# Designing a minibinder for a bacterial universal stress protein

How can a small protein grip a surface that mixes backbone hydrogen-bonding groups, oily side chains and polar ones? This site on a bacterial universal stress protein presents all three, along a strand bordered by helices and loops.

Target sequence: MFKKILVPLDGSKFSEAVLPQVRSLAQMYQAEVFVLQVTEPLRPSLYPQGVALLEQLVREMRAEANAYTHKMATTLNDQDIRAHAEVVDAVNIANAILSYAEAKGVDLIALSTHGRSGVSRWLLGSTADKVIHGATVPVLLVRPNLSEGGQSGGVA

Starting binder, 73 residues: QYDFEKASLENKSKDSKGKESTVLFIPADPGEWELNNKPDKGQVRDEEKGTVTYFLKFKKTGKKETVILPFKQ

Folding the sequences together gives this model.
């Protein structure tokens, strides 16, 4: 059923809460996993010295994202799951996720999301809401059951 | 606007460390399906495998789909 699973991550432990479900699904269906981080481009400075600093910051952010996604993919590969590390540079995170899913022909997008009350009160952040609204494939949402003190910021 | 409660399949899952999470599965065509009401209101749990099987029927096409999700690691 699921052959290719897209897993957007942002480096936070919150986004990684999706991973136990992804591991179980990938093992059950023998699916490939695409670990994706979307990085934002920084605008160039109008000054030459500022341009050089901005370029260094972008290189460092890309290097960190590449190292992070590679680590996550390696952890999955160590569990006999075919996993790939992917980094995409984009201003619109949700559109980047959706475009990548289409380009790779993924069968499932898996996300961690916010929420505090039972199923009737799923509260989505703007990225998750946009992905669900625009997706042409199934979406799996995982909400950690801990009621840690983060406020739900997402509204539809 | 999606009504996620009517458009989704909810399950609770526990990882190998005992940490619980709530899992919501949203089919690709979220506005127009129902559980196939046979058997067992369209879902069957297998406690030995730690899986739940959902039997879906899409209202506009009559297409039937089977979705198997884990609920324990």
């Amino acid at each position: 059923m699921f052959k290719k699973i897209l897993v957007p991550l942002d480096g936070s432990k919150f986004s990684e809460a999706v991973l136990p479900q992804v591991r179980s699904l990938a093992q059950m269906y023998q699916a490939e996993v695409f670990v994706l981080q979307v990085t934002e481009p920084l605008r160039p400075s109008l000054y030459p010295q500022g341009v050089a600093l901005l370029e260094q910051l972008v290189r460092e952010m890309r290097a960190e994202a590449n190292a992070y996604t590679h680590k996550m993919a390696t952890t999955l590969n160590d569990q006999d799951i075919r996993a790939h590390a992917e980094v995409v540079d984009a201003v619109n995170i949700a559109n980047a996720i959706l475009s990548y899913a289409e380009a790779k022909g993924v069968d499932l997008i898996a996300l961690s999301t916010h929420g505090r009350s039972g199923v009737s009160r799923w509260l989505l952040g703007s990225t998750a809401d946009k992905v669900i609204h625009g997706a042409t494939v199934p979406v799996l949402l995982v909400r950690p059951n801990l009621s840690e003190g983060g406020q739900s910021g997402g509204v539809a | 606007q999606y009504d996620f409660e009517k458009a989704s399949l909810e399950n609770k899952s526990k990882d190998s460390k005992g940490k619980e999470s709530t899992v919501l599965f949203i089919p690709a065509d979220p506005g127009e399906w129902e559980l196939n009401n046979k058997p067992d209101k369209g879902q069957v749990r297998d406690e030995e495998k730690g899986t739940v099987t959902y039997f879906l029927k899409f209202k506009k096409t009559g297409k039937k789909e089977t979705v198997i999700l884990p609920f324990k690691q």

Initially, binder residues 22 to 26 pair with the target strand from V139 to R143, while the binder's tail meets the target helix carrying S24 and M28. All structures and changes in binding here are computed, not measured. Each candidate makes replacements in the reference, meaning the best binder so far.

## Candidate 1

Would V to F at position 23, F to I at position 25 and A to Y at position 28 make a stronger or weaker binder?

Result: Far weaker, the prediction suggests, so the reference stays. The original residues rest against the target: V23 on Q21 and L140, F25 on F2, P138 and L140, and A28 on V137. The candidate cannot be placed reliably. Crowding is plausible, but no single replacement can be blamed.

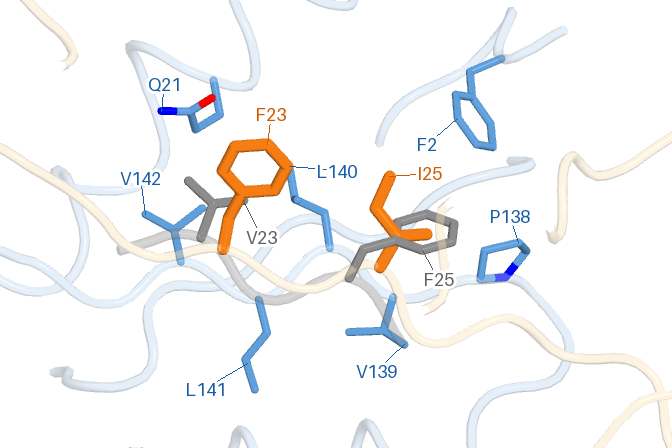
V to F at position 23 and F to I at position 25, old side chains gray and new orange, with target residues including F2, Q21 and L140 in blue. Here and below, any dashes link polar atoms that lie close in one sampled model; the text follows the consensus of the predictions, so the two can differ.

## Candidate 2

Were the binder to carry S to V at position 13, how would it fare?

Result: Likely on par with the reference, which is retained. Serine hydrogen-bonds to target Q21, whereas valine, lacking a hydroxyl, leans against it. That bond appears dispensable.

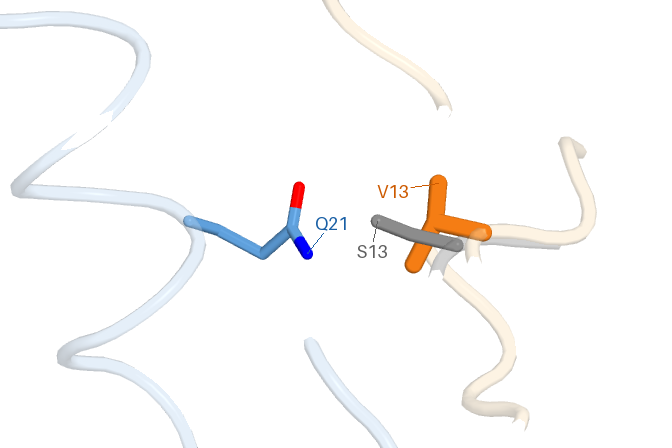
S to V at position 13, beside target Q21.

## Candidate 3

Compared with the reference, does A to N at position 7 improve binding?

Result: Yes, predicted binding improves, and this becomes the reference. Neither loop residue makes lasting contact with the target. Elsewhere, binder I26 gains contact with target V139, and binder T51 with target M28. Binder Y2 gains a backbone hydrogen bond to target H133 but leaves I132. The benefit may be indirect, perhaps through loop shape.

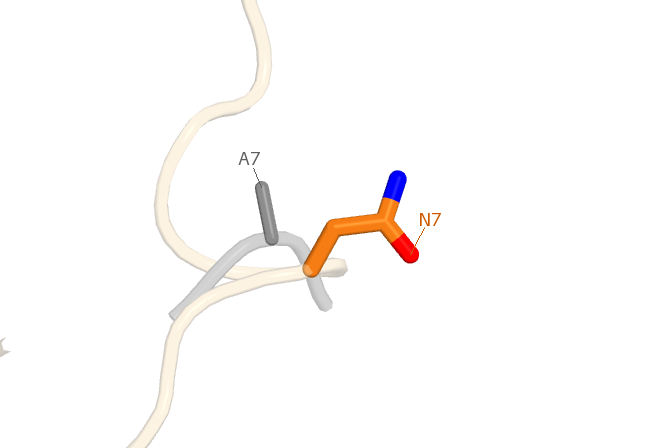
A to N at position 7, with no target residue near enough to draw.

## Candidate 4

Would D to Y at position 3, T to I at position 22 and I to K at position 26 strengthen or weaken binding?

Result: Weaken it, by prediction, so none is kept. Binder Y3 reaches target H133, and I22 preserves threonine's contacts with target W122 and R143. Binder K26 keeps the strand pairing and hydrogen-bonds to the backbone of target I132, but loses isoleucine's packing against V139 and L141. A charge in this oily patch may be costly, though its effect is not isolated.

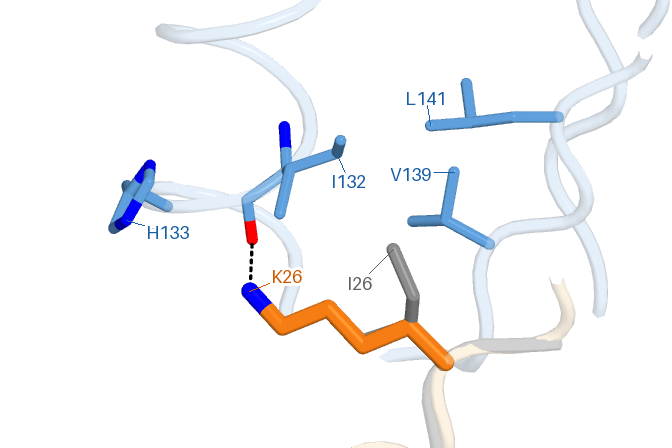
I to K at position 26, among target I132, H133, V139 and L141.

## Candidate 5

With N to F at position 11, how would the binder fare?

Result: Likely better than the reference, which it replaces. Asparagine has no stable target contact, and phenylalanine only grazes target Q21. Binder Y2 regains target I132 as binder F4 loses it, and binder T22 settles against target R143. These small shifts do not clearly explain the gain.

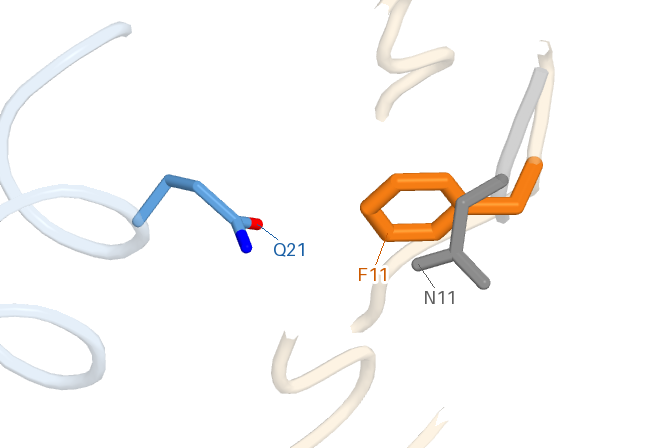
N to F at position 11, near target Q21.

## Candidate 6

Does T to F at position 22 improve binding over the reference?

Result: No, predicted binding declines sharply, and threonine stays. It lies against target W122 and R143, hydrogen-bonding to the latter and pairing with its backbone. Phenylalanine instead meets target Q21, L140 and V142 as the binder shifts, and binder V23 now pairs with target L141. The ring probably cannot fit the original strand alignment.

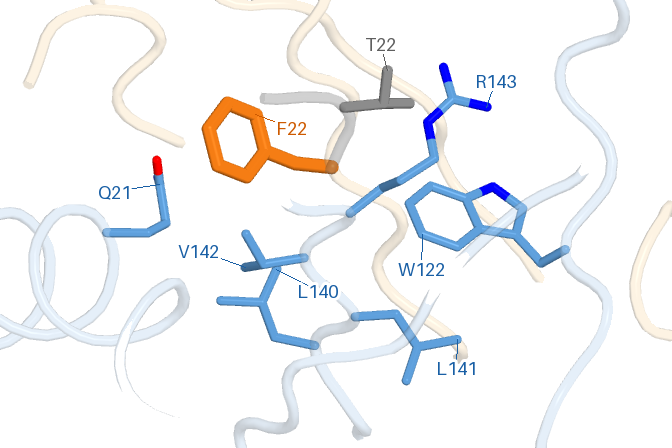
T to F at position 22, with target Q21, W122 and L140 to R143.

## Candidate 7

Would Y to F at position 2, I to Y at position 26 and A to K at position 28 give a stronger or weaker binder?

Result: Neither; it is predicted to be equivalent, and the reference stands. Binder F2 keeps target I132 and H133 and adds D129, while K28 still touches target V137. Binder Y26 retains target I132, V139 and L141, suggesting that a ring can supply the packing that lysine gives up there.

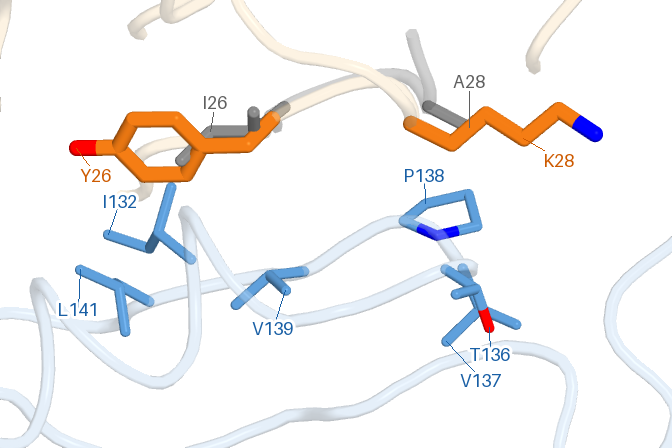
I to Y at position 26 and A to K at position 28, with target I132, V137, V139 and L141.

## Candidate 8

Were the binder to carry Y to F at position 2, S to T at position 13 and T to E at position 66, how would it fare?

Result: Likely better, and all three enter the reference. Binder F2 holds target I132 but leaves H133. Binder T13 only brushes target Q21, which now hydrogen-bonds to binder Q73, and E66 gives up a faint contact with target M1. Binder L69 also gains target F2. Since phenylalanine at position 2 also appears in neutral candidate 7, the source of the gain is unclear.

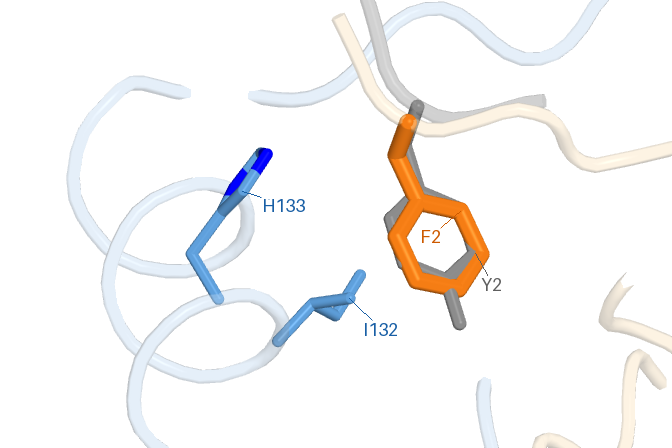
Y to F at position 2, beside target I132 and H133.

## Candidate 9

Do Q to L at position 1, K to R at position 19 and T to S at position 22 improve binding?

Result: No, predicted binding is on a par, and the reference is unchanged. Binder L1 loses a glancing contact with target H133, and R19 loses lysine's salt bridge to target E148. Serine keeps target W122 and R143, including the backbone pairing, so a small hydroxyl side chain seems to suit position 22.

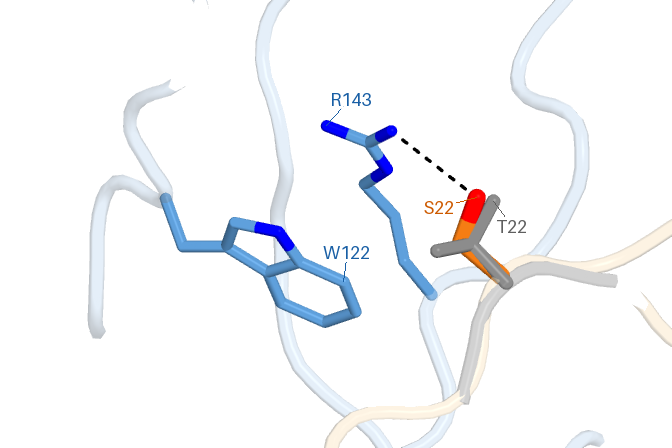
T to S at position 22, against target W122 and R143.

## Candidate 10

Would F to Y at position 4, K to R at position 19 and K to E at position 72 make binding stronger or weaker?

Result: Much weaker, as modelled, so all are dropped. Binder F4 nestles against target W122 and L124, whereas tyrosine moves to I132 and hydrogen-bonds to D129. Binder R19 again loses the salt bridge, and E72 makes a backbone hydrogen bond to target S24. Because candidate 9 tolerates R19, suspicion falls on the added hydroxyl or the charge reversal.

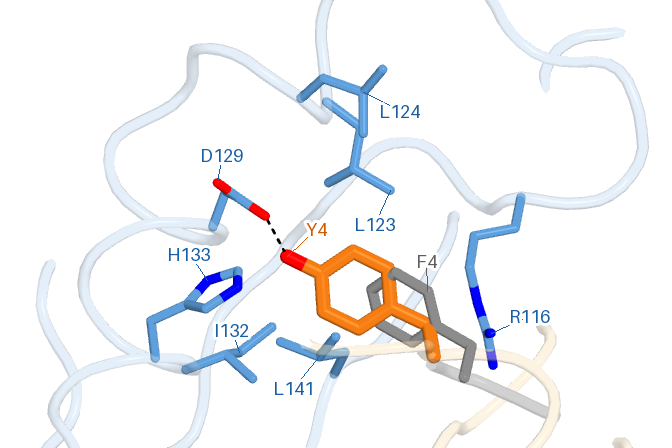
F to Y at position 4, with target residues including L124, D129 and I132.

## Candidate 11

How would a binder with P to L at position 27 fare?

Result: Likely far worse than the reference, so proline remains. It only skims target P138, and leucine finds no lasting contact, which hardly explains so large a loss. Proline's rigid ring may set the backbone's course just after the pairing strand.

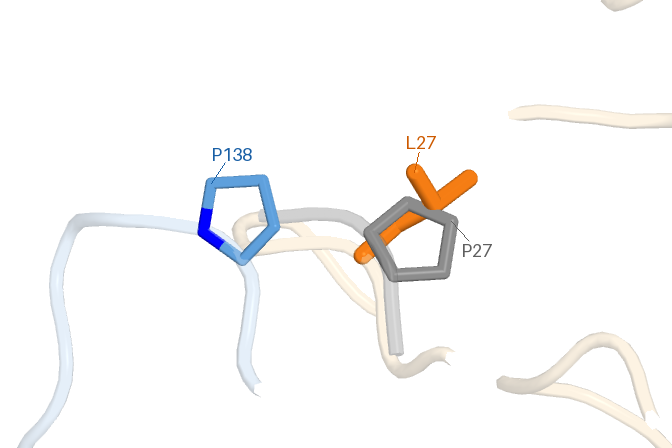
P to L at position 27, near target P138.

## Candidate 12

Relative to the reference, does F to L at position 25 improve binding?

Result: No, computed binding declines, and phenylalanine stays. Its ring lies against target F2 and P138, while leucine keeps F2 but exchanges P138 for L140. Contacts gained elsewhere, including binder W33 with target P138, do not compensate. The broad, flat ring probably covers this patch better.

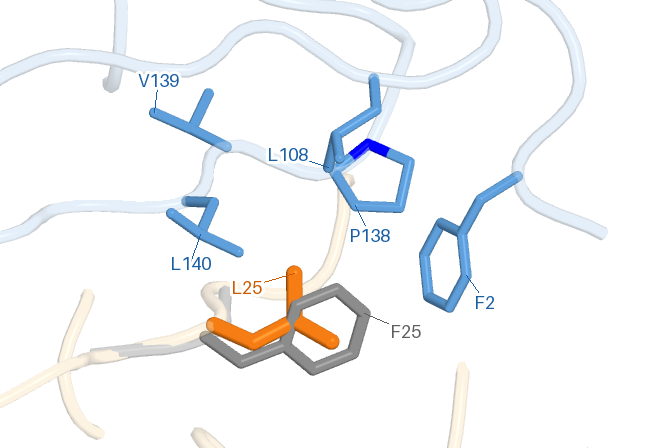
F to L at position 25, with target F2, P138 and L140.

## Candidate 13

Would E to H at position 10, F to N at position 11 and E to Q at position 20 yield a stronger or weaker binder?

Result: Far weaker is the prediction, and the reference holds. Histidine loses glutamate's hydrogen bond to target W122, while binder Q20 still bonds to target N145 through the backbone. Binder N11 undoes candidate 5's favorable replacement. Positions 10 and 11 are the likelier causes, but their shares are unknown.

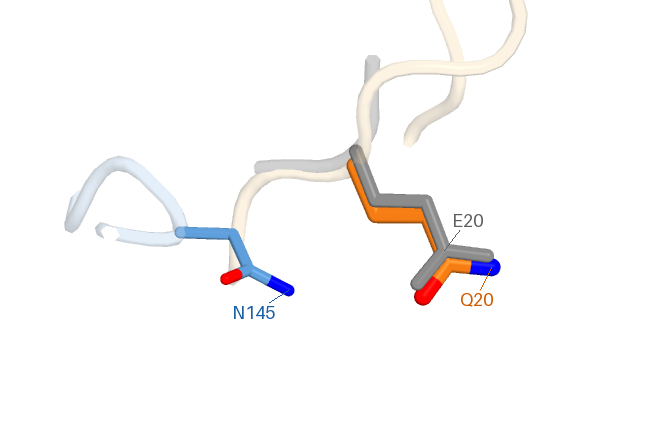
E to Q at position 20, beside target N145.

## Candidate 14

Were the binder given F to L at position 4, how would it fare?

Result: Likely level with the reference, so it is not adopted. Leucine touches target W122 and L124 just as phenylalanine does, suggesting that nonpolar bulk matters more here than aromaticity.

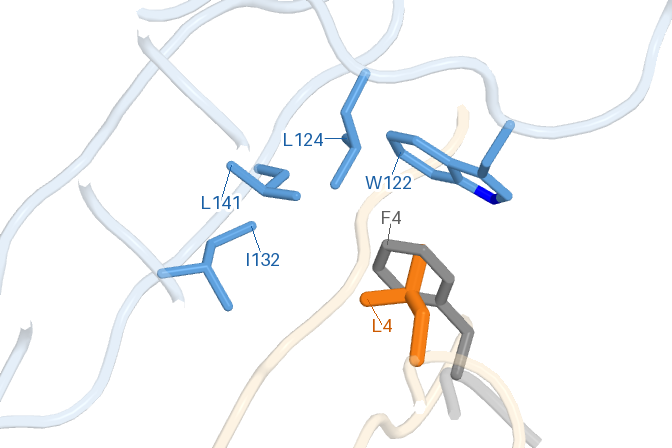
F to L at position 4, among target W122, L124, I132 and L141.

## Candidate 15

Does V to I at position 67 improve on the reference's binding?

Result: No, expected binding is about equal, and valine stays. The longer isoleucine keeps target F2 and also reaches M1, while binder F4 loses target W122. The extra reach brings no evident net benefit.

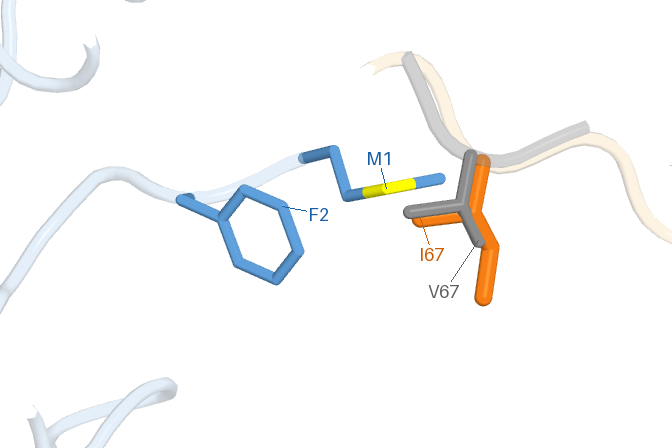
V to I at position 67, beside target M1 and F2.

## Candidate 16

Would E to Y at position 10 make a stronger or weaker binder?

Result: Weaker, according to the prediction, so glutamate is kept. Tyrosine trades the hydrogen bond with target W122 for contact with V119, and binder Q73 loses its bond to target Q21. Together with candidate 13, this suggests that an acceptor for the tryptophan's NH is valuable.

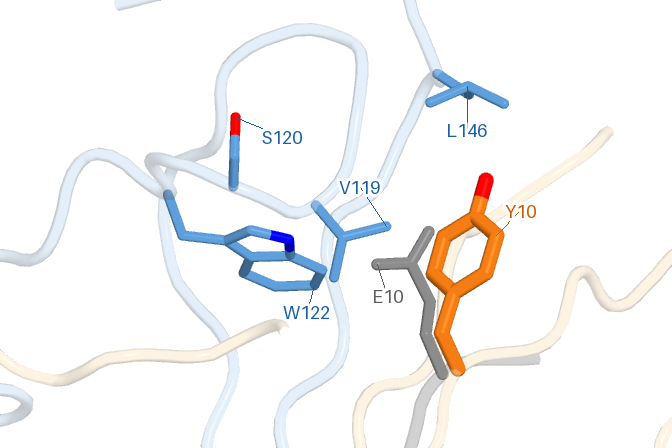
E to Y at position 10, with target V119, S120, W122 and L146.

## What does this target want from a binder?

The best design is candidate 8, predicted to bind far better than the start. It carries Y to F at position 2, A to N at position 7, N to F at position 11, S to T at position 13 and T to E at position 66.

Final sequence: QFDFEKNSLEFKTKDSKGKESTVLFIPADPGEWELNNKPDKGQVRDEEKGTVTYFLKFKKTGKKEEVILPFKQ

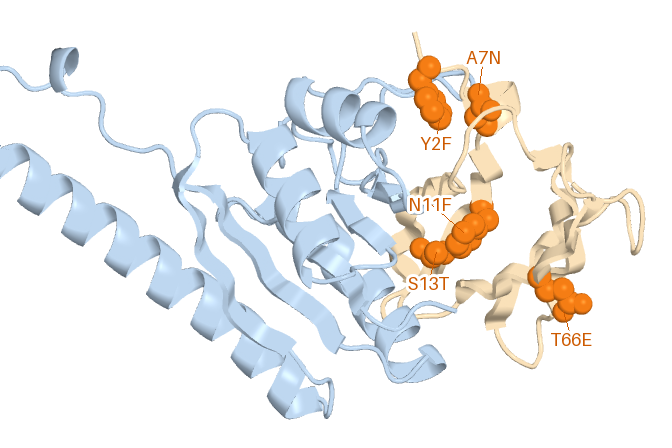
The final complex, with the target pale blue, the binder pale orange and side chains that differ from the start as orange spheres.

The predictions favor a binder strand whose positions 22, 24 and 26 pair with target R143, L141 and V139. They prefer a small threonine or serine at 22, phenylalanine at 25 and a largely nonpolar side chain at 26, followed by proline. Binder V23 and L24 add oily contacts with target L140 and L141.

Around that strand, they favor phenylalanine or leucine at 4 and glutamate at 10, both facing target W122. Binder N7 and F11 help despite little direct contact. Valine or isoleucine serves at 67, while binder I68 and P70, never varied, cover target M28.

The predictions argue against a bulky ring at 22, leucine at 25 or 27, and tyrosine at 10. Lysine at 26 and tyrosine at 4 also look risky, though each appears only alongside other replacements.